We start with a nanobody of 123 residues that has no settled place on its target, a DUF1499 domain-containing protein from Acetobacteraceae. All the structures and outcomes we discuss are computed predictions, untested by experiment.

Here is the target: MLARRDVLRRGMPVLVALGGGIGLGACRAQPIYQSTGAQFPGRGNLAEREAQIRRAAASQGGWHLQSIRPGLLRGTNTWRSHQMTVDIAFDVRGFSITYVNSVNLDYSGGQIHSAYNDRVRALESAILRGA

And here is the starting nanobody: QVQLVESGGALVQPGGSLRLSCAASGFTFRFYIMRWYRQAPGKEREWVAGIRIGDGSTSYEDSVKGRFTISRDDARNTVYLQMNSLKPEDTAVYYCAAGTTGYDLSSDDPLYWGQGTQVTVSS

Predicted starting complex, target first:
Amino acid sequence: MLARRDVLRRGMPVLVALGGGIGLGACRAQPIYQSTGAQFPGRGNLAEREAQIRRAAASQGGWHLQSIRPGLLRGTNTWRSHQMTVDIAFDVRGFSITYVNSVNLDYSGGQIHSAYNDRVRALESAILRGA
Amino acid sequence: QVQLVESGGALVQPGGSLRLSCAASGFTFRFYIMRWYRQAPGKEREWVAGIRIGDGSTSYEDSVKGRFTISRDDARNTVYLQMNSLKPEDTAVYYCAAGTTGYDLSSDDPLYWGQGTQVTVSS
Repeated sequence: MLARRDVLRRGMPVLVALGGGIGLGACRAQPIYQSTGAQFPGRGNLAEREAQIRRAAASQGGWHLQSIRPGLLRGTNTWRSHQMTVDIAFDVRGFSITYVNSVNLDYSGGQIHSAYNDRVRALESAILRGA
Repeated sequence: QVQLVESGGALVQPGGSLRLSCAASGFTFRFYIMRWYRQAPGKEREWVAGIRIGDGSTSYEDSVKGRFTISRDDARNTVYLQMNSLKPEDTAVYYCAAGTTGYDLSSDDPLYWGQGTQVTVSS
């Protein structure tokens, strides 16, 4: 919904020579997307919710999830020279996915490469589908 | 839409007390770390206190320990800063901020900010 409009403010999808070389990376920058809280469909206990999140991450590829404590998973996804790290906080009713760290995604001033946002949105959607 | 609305700033005498409130909306409160920052005229914004909503853990800047207390009311999605034994050097605009459930309570990269509330400690 809103992510495409934020991107299309020309901050970023410009393949025009204006982004010549290194500038093209900056043209892909978007306001960082945070999953601020979504509700799990159906009923489940905490262990079932963790399993649901782990299955969703496995379906997306590249995710390694570490349990920090009950109700908090730390996920790392690496592709090419990029890396992203998120915290997935959850309880029986819902979850959030929030930024922790990144490598080669140009995080600065609340902006980040669209590839980060794409992966957070994909993970969020996979969790909601029950994968 | 995420909103953080501070209130409770006032003029108080040295040695006085004041309670600030920060009402939050637009996100699931229990998953976040809430923080207070302050900015005195001509100075950089500085972290004051933080609370992880999910487990209630708190931390404070050294200069306010023992005088300030951060707390929350989960039913109202509200964070408080109780400020006791106020000093002229506590004069500042106080900002509420919200961040991830991540690493520590003093992180300097919050996701969302309030508009601030003025606290003035003067005779």

We number each chain sequentially, without an antibody numbering scheme. Each candidate makes one substitution in the incumbent, the best binder so far.

## Candidate 1: F31->Y

We begin in the binder's CDR1, adding a hydroxyl to F31, which has no reliable contacts. The predicted effect on binding is negative. The variant has no dependable placement either, so contacts cannot explain the loss. We keep the starting design.

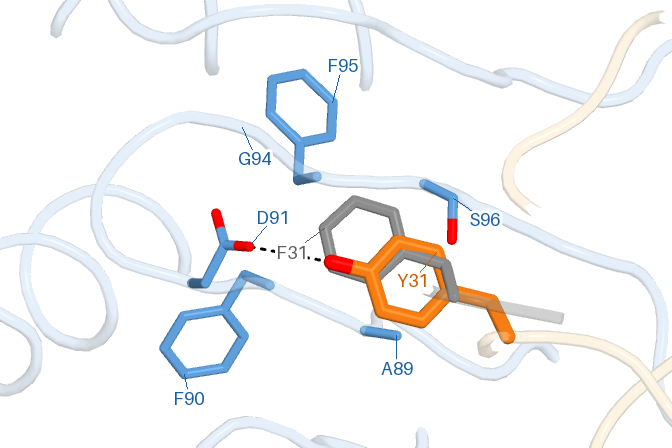
F31->Y beside target A89, F90, D91, G94, F95 and S96, with the old side chain gray, the new one orange and the target's residues blue. In every panel, a dashed line is a polar contact in that particular model; the text goes by what most predictions agree on, which may be fewer bonds.

## Candidate 2: G102->A

In CDR3, G102 has no established partner, and alanine gives it a methyl group. The prediction classes this mutant as affinity-neutral. The nanobody's position remains uncertain, and glycine stays.

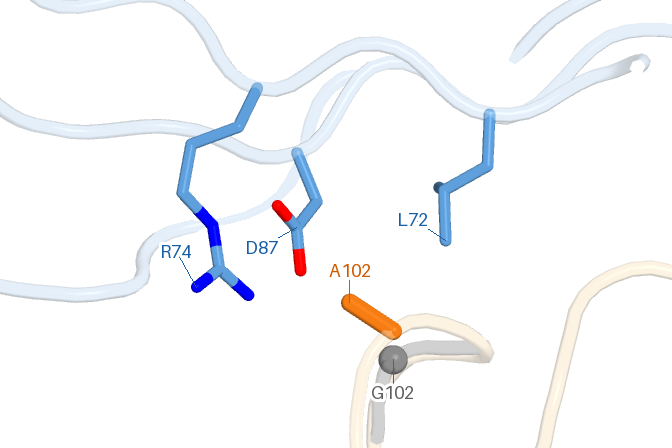
G102->A near target L72, R74 and D87, with the old binder laid onto the new pose.

## Candidate 3: T28->K

Back in CDR1, we replace T28, whose contacts are unknown, with a long, positively charged lysine. For this binder, T28->K is predicted to hinder binding. Without a trustworthy pose we cannot say why, and we keep threonine.

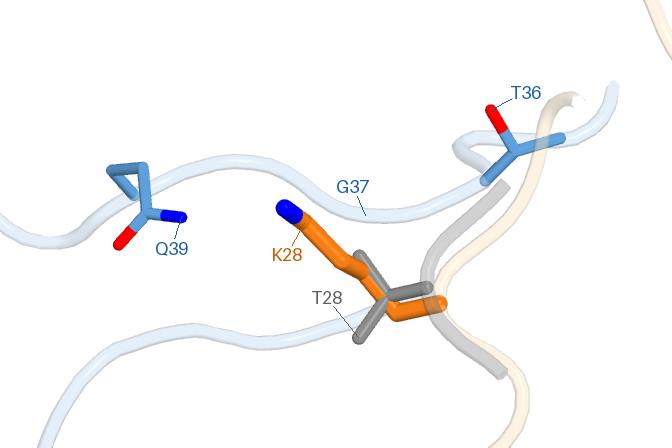
T28->K with target T36, G37 and Q39.

## Candidate 4: D109->P

Next is D109 in CDR3, also without a known partner. Proline removes its charge and restricts the backbone. Under D109->P, modelled binding is essentially unaffected. No clear interface emerges, so the incumbent stands.

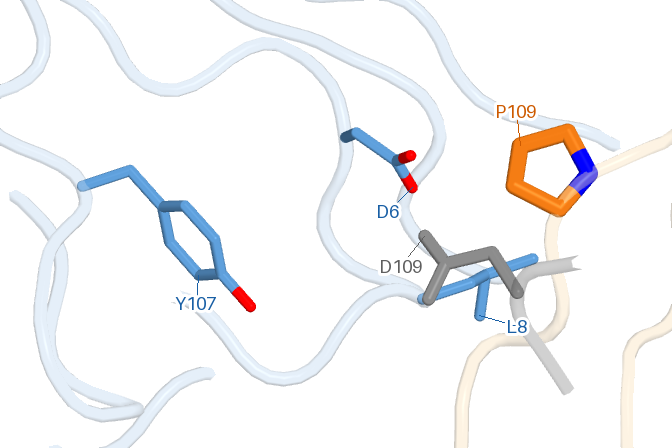
D109->P with target D6, L8 and Y107.

## Candidate 5: L111->H

Further along CDR3, we swap L111, which we cannot place against the target, for the more polar histidine. The computed effect on binding is neutral. The complex is still ill defined, and leucine remains.

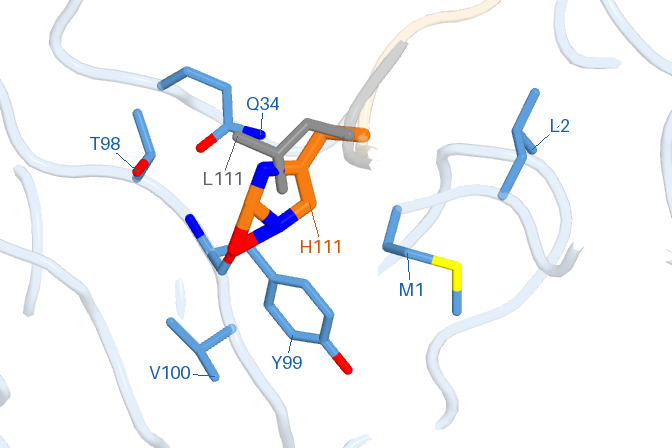
L111->H near target Q34, T98, Y99 and V100, with the old binder laid onto the new pose.

## Candidate 6: Y32->F

Now we take the hydroxyl off Y32, a CDR1 residue with no dependable contacts. This mutant is predicted to be affinity-enhancing, and it becomes the incumbent.

For the first time we have a credible pose, with F32 resting against T98 on a target strand. Burying a hydroxyl without a hydrogen-bond partner is costly, so the plain ring may fit more easily, though we have no reliable earlier pose for comparison.

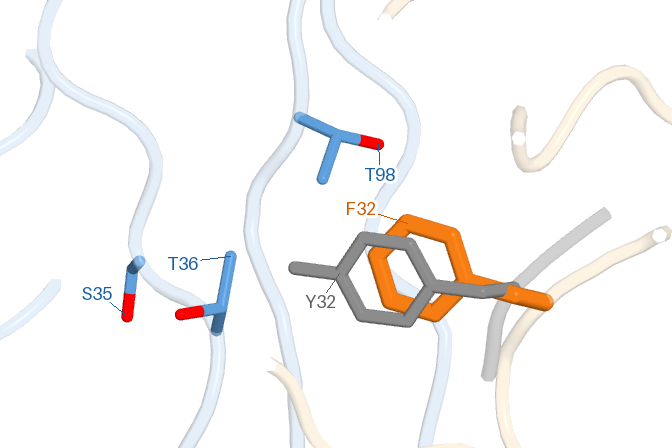
Y32->F with target S35, T36 and T98.

## Candidate 7: F27->I

F27 in CDR1 lies against T36 in a target loop, and we exchange its ring for a branched isoleucine. The substitution is expected to hinder binding, so F27 stays.

Isoleucine only grazes T36. The pose moves, and binder L111 trades target Y99 for Q34. The shorter side chain probably cannot supply the broad surface that the ring offers this loop.

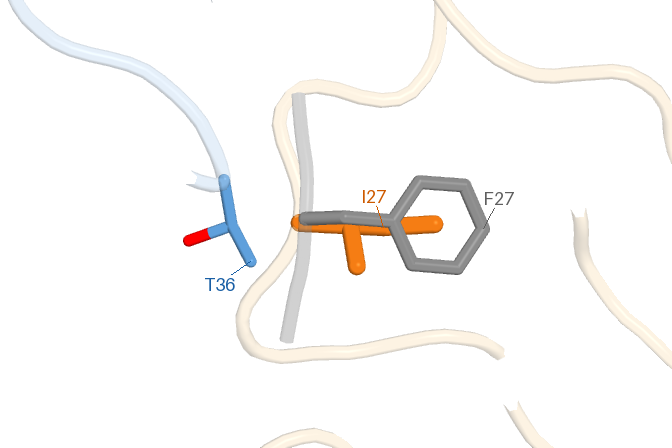
F27->I with target T36.

## Candidate 8: F31->Y

We return to tyrosine at binder position 31, now with F32 in place. Here F31 nestles against target A89, F90, D91, G94 and F95. Under F31->Y, predicted binding is worse.

The well-defined pose is lost, suggesting that this patch accommodates a longer, polar-tipped ring poorly. We keep phenylalanine.

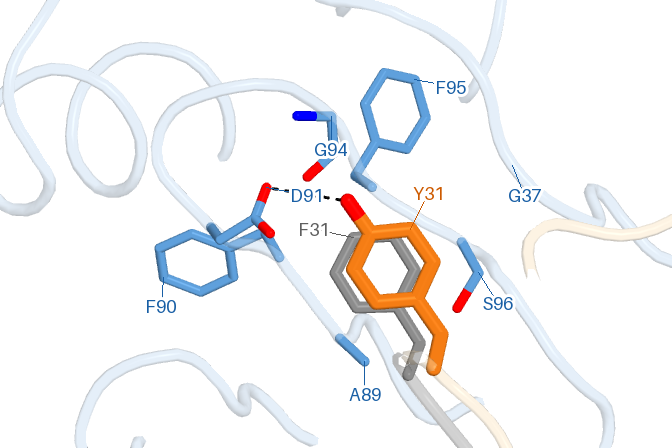
F31->Y with target G37, A89, F90, D91, G94, F95 and S96.

## Candidate 9: F31->M

What about methionine against that same target patch, from A89 to F95? It is hydrophobic like F31, but flexible. The modelled effect on binding is negative.

Again the nanobody cannot be placed reliably. Hydrophobicity alone seems insufficient, and the flat, rigid shape of the ring may matter. The incumbent is unchanged.

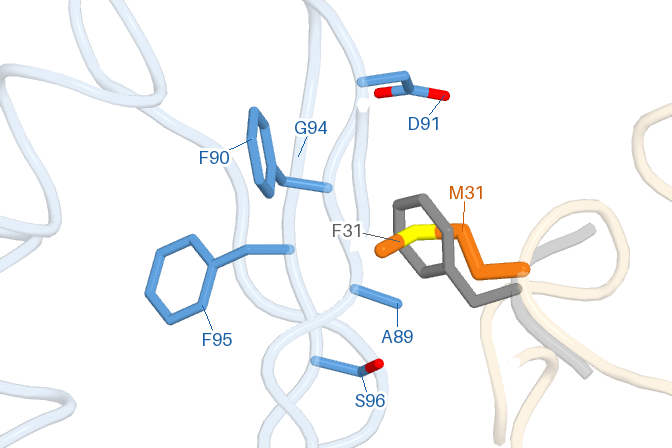
F31->M with target A89, F90, D91, G94, F95 and S96.

## Candidate 10: R30->N

Next door in CDR1, R30 touches target D91 and forms a salt bridge with it, but also sits near the positive target R93. Asparagine is shorter and uncharged. The prediction classes this mutant as strongly affinity-reducing.

No convincing pose survives. The attraction to D91 probably outweighs any repulsion from R93, and we retain arginine.

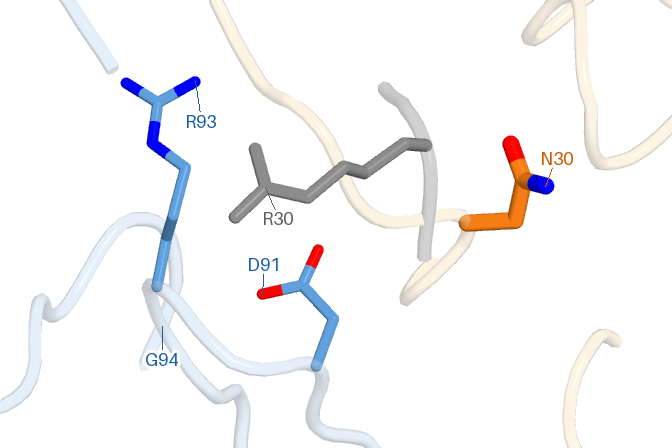
R30->N with target D91, R93 and G94.

## Candidate 11: R30->F

This time we replace R30, the partner of target D91, with a bulky aromatic ring. For this binder, R30->F is predicted to hinder binding severely.

The placement again becomes uncertain. Bulk apparently cannot stand in for the charge pair, so R30 stays.

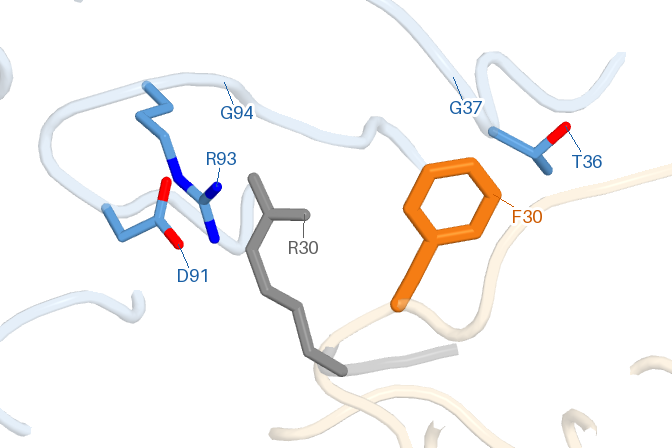
R30->F near target T36, G37, D91, R93 and G94, with the variant laid onto the earlier design's pose.

## Candidate 12: T101->A

In CDR3, T101 only brushes target R74 and D87, and we trim it to alanine. Under T101->A, computed binding is better, giving us a new incumbent.

The pose adjusts, the backbone of A101 hydrogen-bonds to target R69, and binder L111 gains contact with target Q34. Since the new bond uses the main chain, the smaller side chain may help by letting the loop settle against the strands.

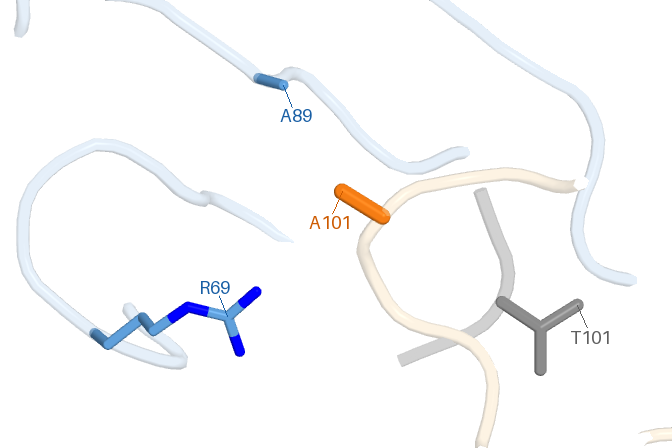
T101->A near target R69 and A89, with the old binder laid onto the new pose.

## Candidate 13: Y112->W

At the end of CDR3, Y112 leans on target Q34. We enlarge it to tryptophan. The predicted effect on binding is positive, and we carry it forward.

W112 spans target Q34 and T36, while binder L111 gives up its contact with Q34. The broader ring system plausibly covers this loop well enough to repay that loss.

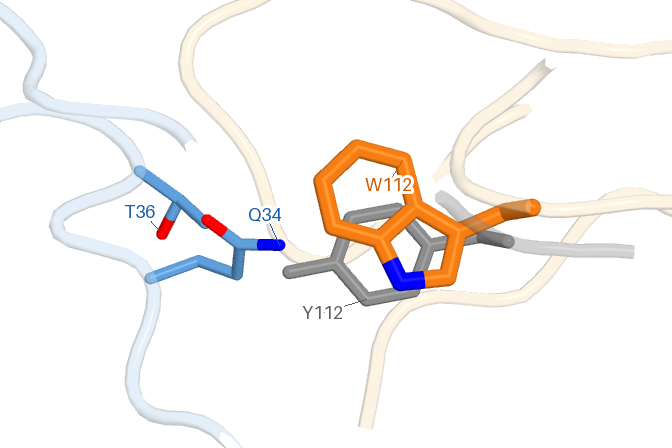
Y112->W with target Q34 and T36.

## Candidate 14: F31->Y

With CDR3 altered, we revisit F31->Y. Binder F31 now contacts target S96 as well as A89, F90, D91, G94 and F95. The mutant comes out as affinity-reducing in the prediction, so F31 remains.

This time we can inspect the pose. Tyrosine keeps those neighbours, reaches target G37, and hydrogen-bonds to D91 and the backbone of G94. But the binder shifts, and its T100 no longer rests against target D87. The new bonds may not repay the cost of accommodating the hydroxyl and stripping away its water. Extra contacts need not mean a better design.

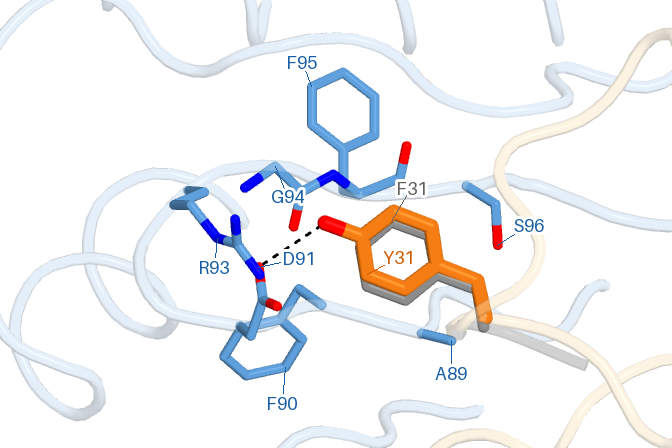
F31->Y with target A89, F90, D91, R93, G94, F95 and S96.

## Candidate 15: R30->L

Binder R30 still pairs with target D91, close to R93. Leucine offers a purely aliphatic side chain instead. It is expected to hinder binding greatly.

The nanobody loses its defined position, as it does with asparagine and phenylalanine. The missing salt bridge is the likely common cause, and we keep R30.

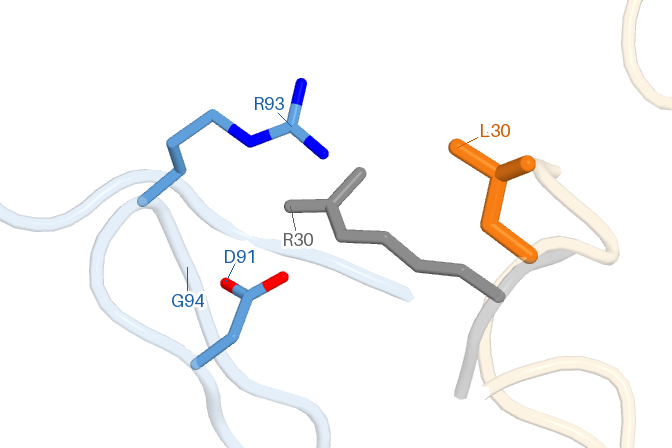
R30->L near target D91, R93 and G94, with the variant laid onto the earlier design's pose.

## Candidate 16: T100->S

T100 in CDR3 hydrogen-bonds to target D87 and T98 and sits against D87. Serine keeps the hydroxyl and drops the methyl. Under T100->S, modelled binding is better, and this becomes the incumbent.

S100 makes the same contacts, so they do not explain the gain. Perhaps losing the branch eases the fit of the loop.

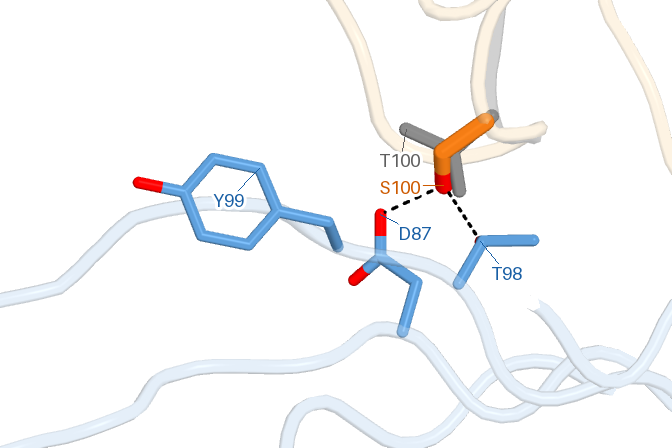
T100->S with target D87, T98 and Y99.

## What this target wants

That last incumbent is our best design. It carries Y32->F, T101->A, Y112->W and T100->S, has a confidently modelled interface, and is predicted to bind far better than the start.

Here is its sequence: QVQLVESGGALVQPGGSLRLSCAASGFTFRFFIMRWYRQAPGKEREWVAGIRIGDGSTSYEDSVKGRFTISRDDARNTVYLQMNSLKPEDTAVYYCAAGSAGYDLSSDDPLWWGQGTQVTVSS

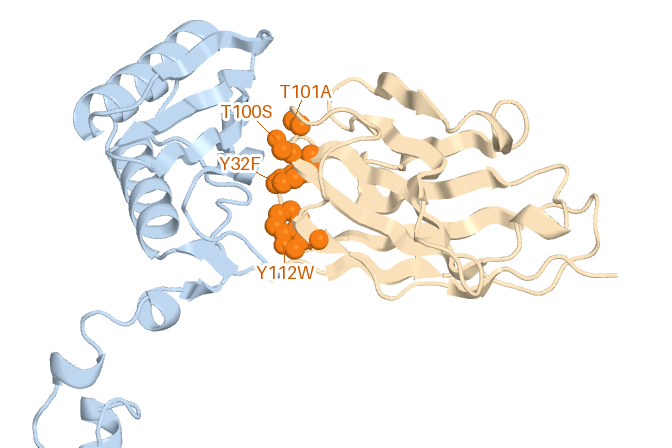
The whole final complex, with the target pale blue, the binder pale orange and the side chains that differ from the start as orange spheres.

In CDR1, the predictions favor arginine at 30 to pair with target D91, and phenylalanines around it. F27 lies on target T36, F31 covers A89 to D91 and G94 to S96, and F32 meets T36, S96 and T98. The backbones of binder G26 and T28 also hydrogen-bond to target T36.

In CDR3, they favor small residues against the strands: serine at 100, bonding to target D87 and T98, and alanine at 101, whose backbone reaches target R69. The backbone of binder G102 bonds to target R74 and D87. Larger side chains follow, with Y103 on target Y99 and V100, L111 on target T98, and a preferred tryptophan at 112 across target Q34 and T36.

The predictions argue against uncharged replacements at binder position 30 above all, and also against tyrosine at 31 or 32, methionine at 31, isoleucine at 27 and, in the starting design at least, lysine at 28. They favor a salt bridge among plain aromatic rings in CDR1, with a CDR3 slim enough to bring its backbone to the target.